How does a small helical protein hold on to a surface where charged side chains, which are content in water, lie right beside greasy ones that would rather be covered? That was the problem posed by our target, a translation elongation factor IF5A C-terminal domain-containing protein from Chlamydomonadales. Every structure and binding outcome here was computed, not measured.

The target's sequence was: MEDRVQQFQIDAQRPRDPKTPKEIERLRKFLFKNQEYRFTEREQSHLFSAVQAHYAAHADLPDASAREPALELIEDALKMPFTVFTTSQKKTFLKWHAKLTGSEADHGKSPAAGAASSAERTEYQVIDATETMISCMTDDGDVVDLDVKASAQDLVAKLRAAFDDGKAVVASLDSGRQAILSFRVDGASD

The starting minibinder, 83 residues long, was: SNKYKNKLKELLRQFFGEERLRRAFAIMKELPDSELKVIFREFLDFLGRRIKKGKGLSDTDALFKWIFNLLEYHRRRYRERNQ

A model of the two together, with the target as the first chain:
Amino acid sequence: MEDRVQQFQIDAQRPRDPKTPKEIERLRKFLFKNQEYRFTEREQSHLFSAVQAHYAAHADLPDASAREPALELIEDALKMPFTVFTTSQKKTFLKWHAKLTGSEADHGKSPAAGAASSAERTEYQVIDATETMISCMTDDGDVVDLDVKASAQDLVAKLRAAFDDGKAVVASLDSGRQAILSFRVDGASD
Amino acid sequence: SNKYKNKLKELLRQFFGEERLRRAFAIMKELPDSELKVIFREFLDFLGRRIKKGKGLSDTDALFKWIFNLLEYHRRRYRERNQ
């Protein structure tokens, strides 16, 4: 408790070969061991860079199982207290998490969707899918029930199949919250 | 396996006090780890969307309403499929 984490111990977390599972495991153990330690901003930046190196090595791998070690590292980093990783760093980890899990996501992409800002579209968690209705939960925890007839039927069928398969499904809705424009699936299962 | 049960517990402890944790953990005990994995990733995605919209993570009442409703919907679906 009284001993400080030394700078060389933090620097050692930077990977030499960021695809090697042993180096990811070493960093995960370091974070767990020191999760109650109060790191300086410079120390947090060095730890962030180590996570970034592992992310960068895995982000463009085509296979979800190949990306999994980096995904698990980021999940561990996200559960650390803010004394280990800052709010800004955690925002970046959440973006990377979405990138690592998004490889199966590109269903129902509208040809016009590239022209609109993503900040203007509404993304909600799908919580139920029946033959007549898709239920989504807003960011405030409220439920929006969508009549399936308001959306493209081939899109609804694909969404329902993914949902029934037990996948995490996030739908993008129109501004009136009546129709699903597209959806994405978060991550392959283990 | 309790891998995602433990991951989700650790994540929830960052936001919520003992009473809210007790309520959430009671539902989690009814769910298999495969379901808890989905919930864990759904919650992380929600947190990411919230930050991207500039809302932050300090409104713990809103965060708890969201995750608790999600847990309840997963429990309801699980119970219906195992009847």

A script chose the swaps, always in the binder, and each mutant was built on the best design so far and compared with it.

We began on helix 3 with R49→Q. The arginine had made a salt bridge with the target's D139, leaned on E123 while hydrogen-bonding to its backbone, and sat near the like-charged R184. The mutant was predicted to bind less tightly than the starting design. It could not be placed reliably on the target, so I can only suggest that the lost salt bridge outweighed any relief from repulsion. Arginine stayed.

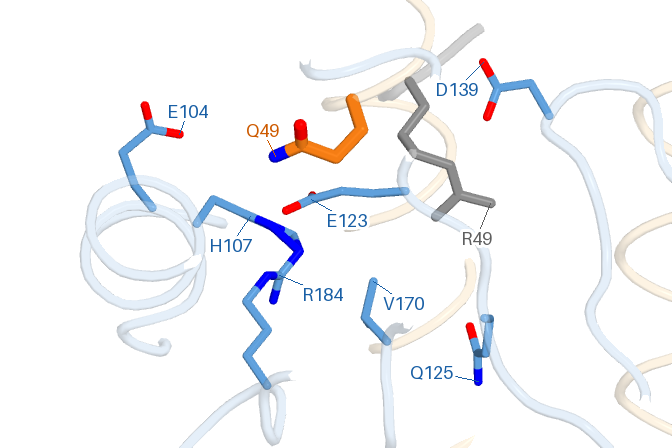
R49→Q, with the old side chain in gray, the new one in orange, and target residues including E123, D139 and R184 in blue. Dashes in these pictures mark polar contacts in a single prediction; the text goes by what most predictions agree on, which may be fewer bonds.

On the same helix, R41→S replaced an arginine that paired with the target's E68 and E75. What we got was essentially no shift in predicted binding. The serine just grazed the target's D186, the binder settled differently, and its Q14 lost hydrogen bonds to the target's L78 and K90. The contacts did not explain why this cost so little. The swap was not kept.

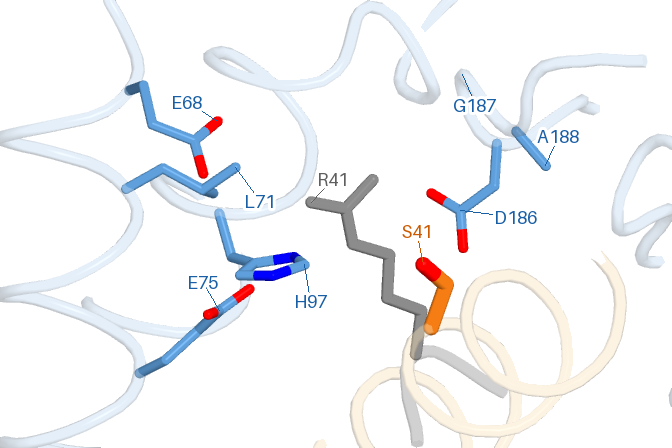
R41→S, shown with target residues including E68, E75 and D186.

Next came G48→Y, also on helix 3, where the glycine had only brushed the target's L94. Once tyrosine was in the sequence, computed affinity was far higher. The ring lay against L94, K95 and A98 on a target helix, and the binder's K37 and R50 gained salt bridges with the target's E68 and D140, respectively. Tyrosine probably covered surface that glycine had left bare, and it may have steadied the binder's helix too. This became the best design so far.

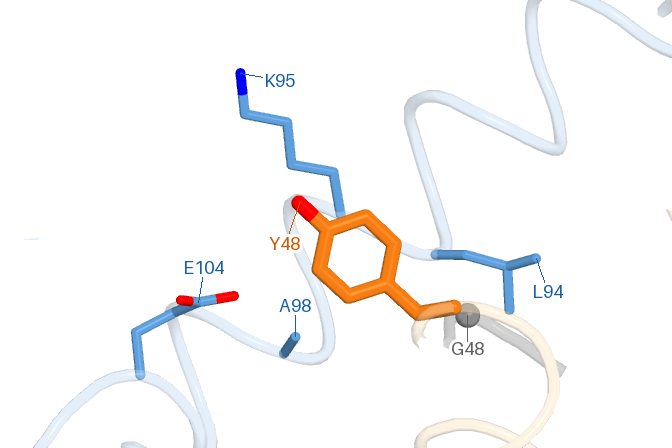
G48→Y beside the target's L94, K95, A98 and E104.

On helix 4, R77→D reversed the charge of a residue that had rested on the target's F163 and hydrogen-bonded to the backbone of I127. When aspartate went in, predicted affinity fell steeply, and no dependable bound arrangement emerged. A short acid could hardly copy arginine's reach, and it may have been repelled by the target's nearby D128. Arginine was retained.

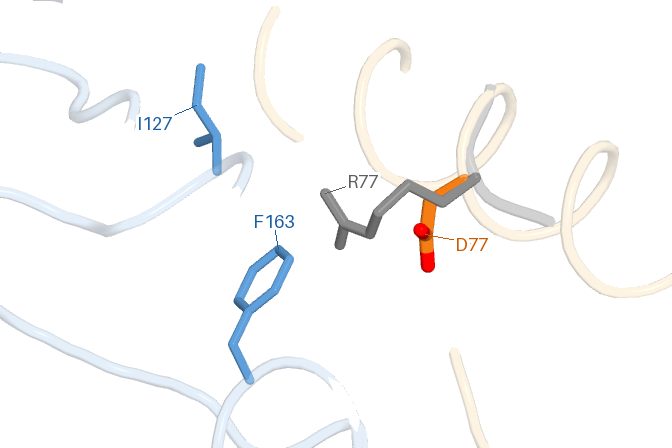
R77→D, with the mutant laid onto the earlier design's pose, beside the target's I127 and F163.

Farther back along helix 4, K65→S shortened a lysine that had touched the target's G141 and paired with D142. The way I read the prediction, this was a loss for binding. Serine found no lasting partner, the binder moved, and its E42 let go of the target's Q125 and A168. A long, positive side chain seemed to help position the binder at this acidic stretch, and lysine stayed.

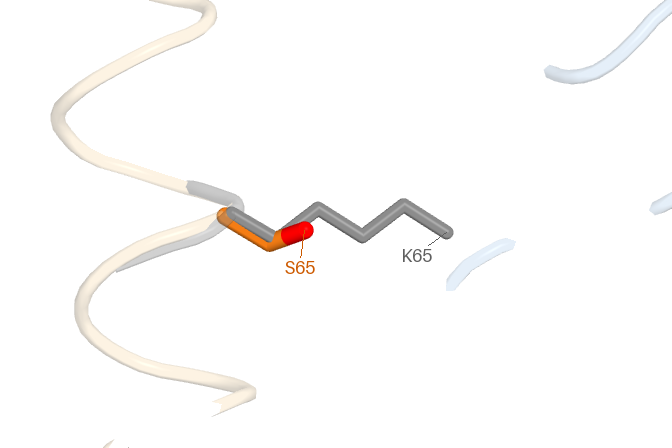
K65→S, with the old binder laid onto the new pose and no target residue close enough to draw.

Then L44→V trimmed a helix 3 leucine that had nestled among the target's L78, L94 and H97. With valine engineered in, the target found the binder a tighter partner, according to the calculation. Valine kept L78 and H97 but gave up L94, while the binder's K53 came to rest on the target's R121. Perhaps the smaller group let its neighbors seat more comfortably, though the contacts did not settle that. The swap was carried forward alongside G48→Y.

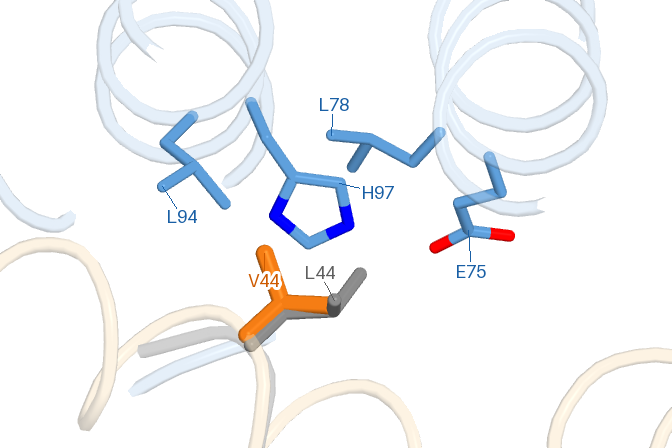
L44→V among the target's E75, L78, L94 and H97.

With R41→F we returned to the helix 3 arginine, which now lay against the target's L71 and H97 besides pairing with E68 and E75. This mutant was expected to bind far less tightly than the best design so far, and it was dropped. The ring met the target's A188 instead, and the binder shifted, pulling its Y4 off the target's E75. Since serine had been tolerated, albeit in an earlier design, I suspected the bulky ring more than the missing charge alone.

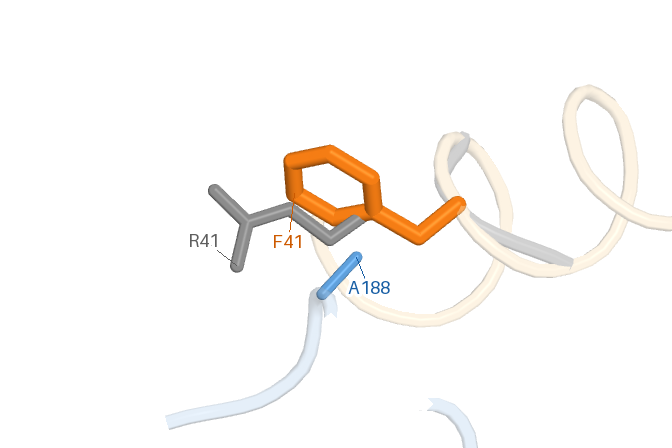
R41→F, with the old binder laid onto the new pose, near the target's A188.

R41→H put a smaller, polar ring in place of that same arginine and its bridges to the target's E68 and E75. What came back was a large decline in modelled binding. Histidine hydrogen-bonded to the target's E75 and touched H97, but neither it nor the binder's K37 now paired with E68. Either rings fitted poorly here, or the interface had grown more dependent on arginine since the serine mutant. Arginine remained.

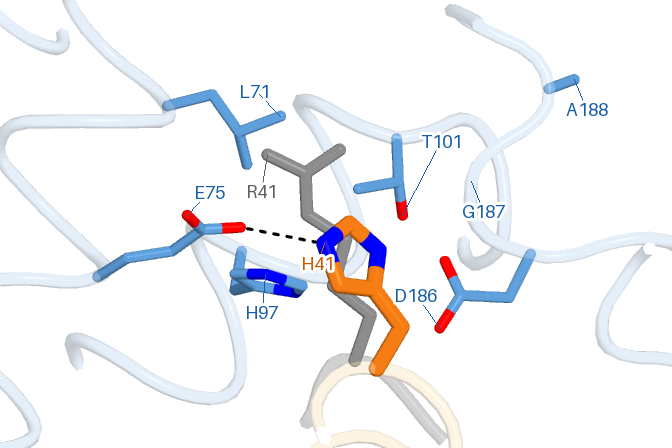
R41→H, with target residues including L71, E75 and H97.

Over on helix 1, Q14→G removed an amide that had hydrogen-bonded to the target's K90 and to its backbone at L78, K79 and M80. With glycine in the sequence, predicted affinity was lower. Nothing at that position held the target steadily any longer. The missing bonds were the likely cost, perhaps compounded by glycine's tendency to loosen helices, and glutamine was kept.

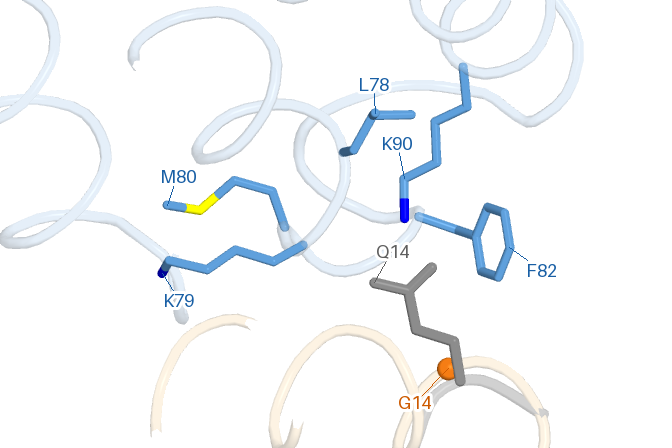
Q14→G beside the target's L78, K79, M80, F82 and K90.

E42→Q neutralized a helix 3 glutamate that had hydrogen-bonded to the target's Q125 and pressed against both Q125 and A168. When glutamine went into the binder, computed affinity rose. It bonded to Q125 through its own backbone, lay against the target's I127, and hydrogen-bonded to that residue's backbone. An amide can donate hydrogen bonds and is cheaper to bury than a carboxylate, which plausibly suited this strand. Although the binder's D45 lost its bridge to the target's R184, this became the best design so far.

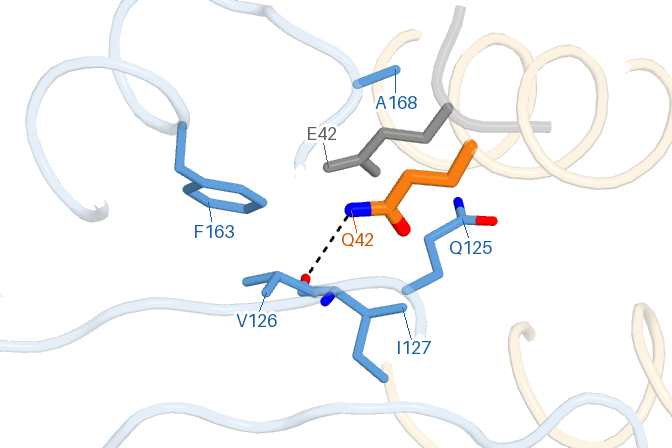
E42→Q, with the target's Q125, V126, I127, F163 and A168.

R77→K exchanged one positive residue for another on helix 4, where the arginine by now only skimmed the target's D128 and T130. As I saw it, this was close to a non-event for predicted binding. Lysine made only glancing contact with D128. Taken with the aspartate mutant, that suggested charge mattered more here than exact shape. The swap was not adopted.

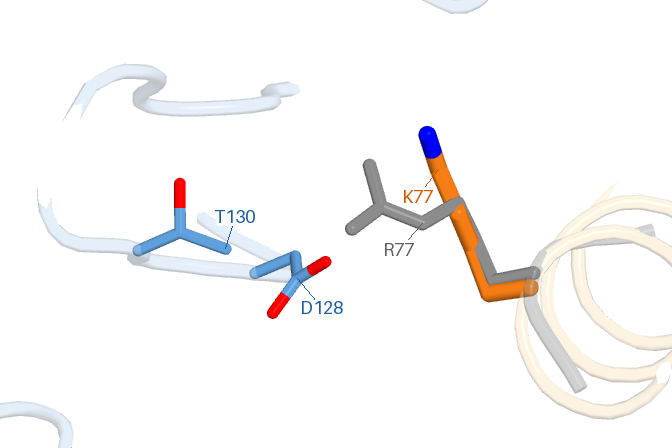
R77→K near the target's D128 and T130.

Also on helix 4, W66→K replaced a tryptophan spread across the target's Q125, M137, D139 and G141 and hydrogen-bonded to the backbone of T138. With lysine built in, the target was predicted to find the binder a far looser partner. Lysine preserved the T138 bond, touched M137 and hydrogen-bonded to Q125, but the binder's N69 lost its bond to the target's G141. A thin, flexible chain apparently could not stand in for a broad aromatic face, so tryptophan stayed.

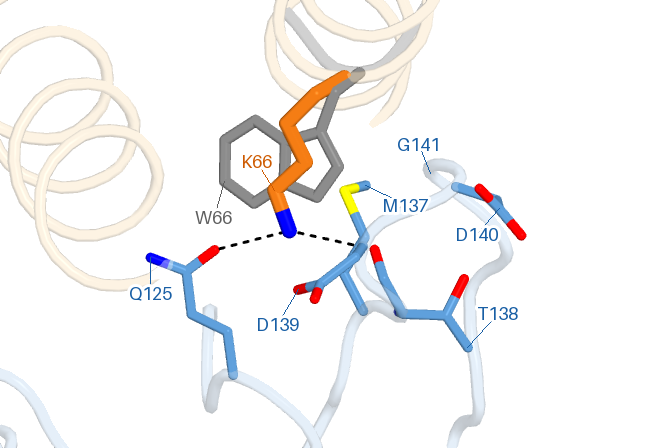
W66→K against target residues including Q125, M137, T138 and G141.

Back on helix 3, Y48→D changed the tyrosine that covered the target's L94, K95 and A98 and by now also hydrogen-bonded to D190. The mutant was computed to bind less tightly than the best design so far, and it was set aside. Aspartate made no stable contact, the binder moved, and its K3 and Y4 lost the target's E72 and E75. Like glycine, aspartate probably offered too little nonpolar surface for this patch.

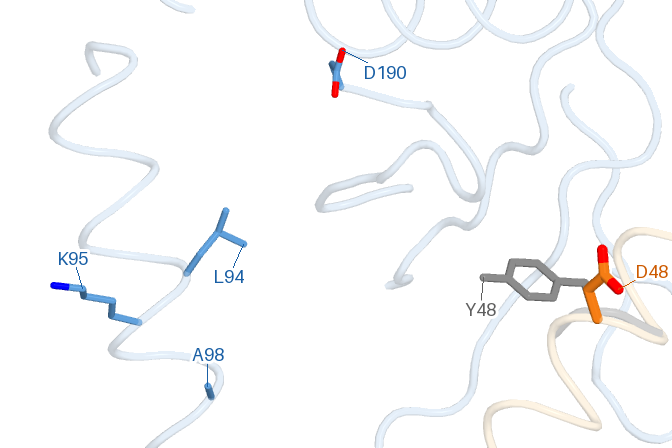
Y48→D beside the target's L94, K95, A98 and D190.

A turn away, D45→H altered an aspartate that rested on the target's A168. Introducing histidine gave us no real shift in predicted binding. The ring kept A168 and added hydrogen bonds to the target's Q125 and D186, while the binder's Y48 and R49 lost their packing against the target's D190 and D186, respectively. The gains and losses may simply have cancelled, and aspartate was left in place.

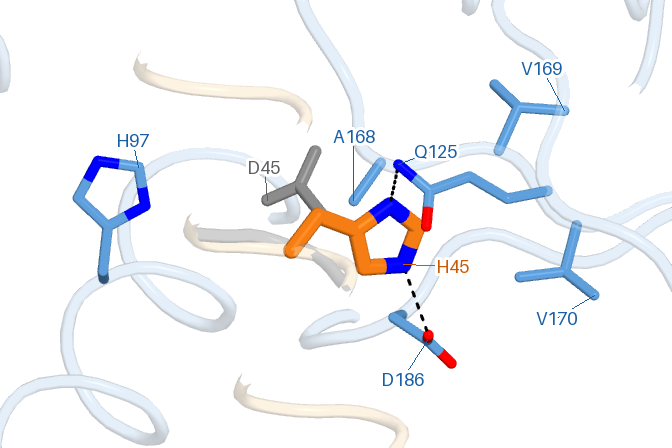
D45→H among target residues including Q125, A168 and D186.

On helix 1, Y4→R replaced a tyrosine that both lay against the target's E75 and hydrogen-bonded to it. To my eye, the calculation showed a loss for binding. Despite the acids nearby, arginine secured no partner, and as the binder shifted, its K3 and K7 lost their bridges to the target's E72, E75 and D76. The ring presumably helped seat this helix in a way that charge alone could not. Tyrosine was retained.

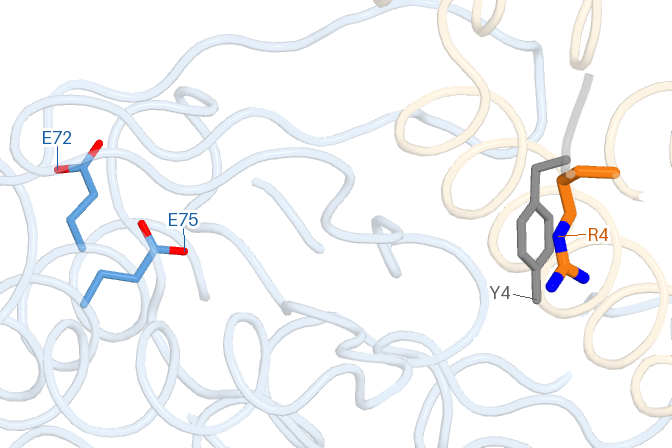
Y4→R near the target's E72 and E75.

V44→H put an imidazole ring on helix 3 where valine had fitted against the target's L78 and H97. With histidine engineered in, the modelled target found the binder a looser partner. The new side chain held no steady contact, and the binder slid, breaking the links from its K3 and Y4 to the target's E72 and E75. Together with the leucine comparison, this pointed to a spot suited to something compact and nonpolar. Valine stayed.

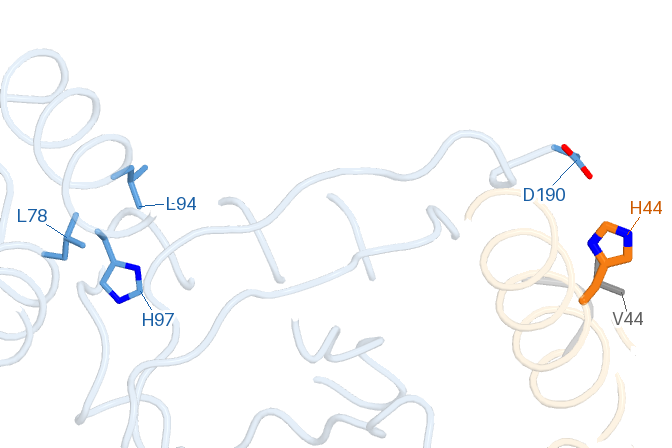
V44→H, with the target's L78, L94, H97 and D190.

K7→R lengthened a helix 1 lysine that paired with the target's E75 and D76 and leaned on K79. This mutant was expected to bind about as well as the best design so far. Arginine kept those partners and added a salt bridge with the target's E72, but it also approached the target's positive R28, which may have offset the extra attraction. The swap was not taken forward.

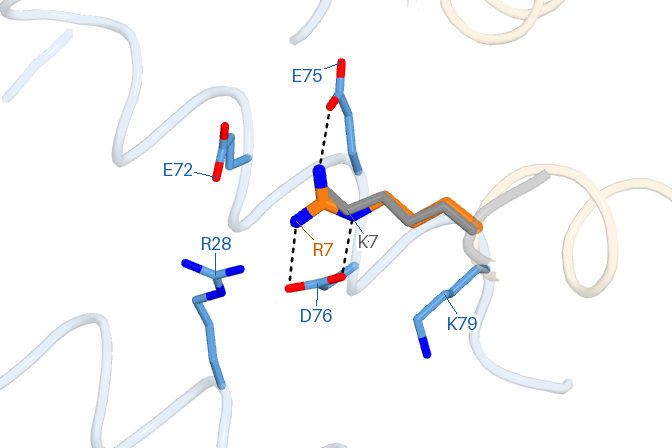
K7→R among the target's R28, E72, E75, D76 and K79.

The best design overall therefore carried G48→Y + L44→V + E42→Q, and it was predicted to bind far better than the start, with a confidently modelled interface.

Its sequence was: SNKYKNKLKELLRQFFGEERLRRAFAIMKELPDSELKVIFRQFVDFLYRRIKKGKGLSDTDALFKWIFNLLEYHRRRYRERNQ

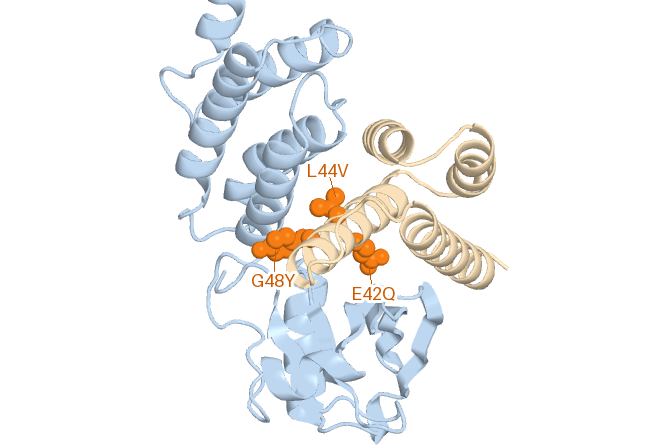
The whole final complex, with the target in pale blue, the binder in pale orange, and the side chains that differ from the start as orange spheres.

So what did this target want from a binder? The predictions favored nonpolar surface cut to size: a tyrosine at binder position 48 over the target's L94, K95 and A98, a tryptophan at 66 across the region around M137, and a compact valine at 44 against L78 and H97. Where the target offered backbone to bond with, they favored neutral glutamines, at binder positions 14 and 42. Near its acids, they favored long, positive side chains at 49, 65 and 77, the last accepting either lysine or arginine, but a tyrosine at 4. Arginine also served at 41, although serine matched it in the starting design.

The things to avoid, by the same predictions, were phenylalanine or histidine at 41, more bulk at 44, aspartate at 48 or 77, and trading the rings at 4 or 66 for positive charge. Extra polar contacts at 7 and 45 bought no clear gain, so even on this highly charged surface, the fit of a side chain seemed to count for as much as its charge.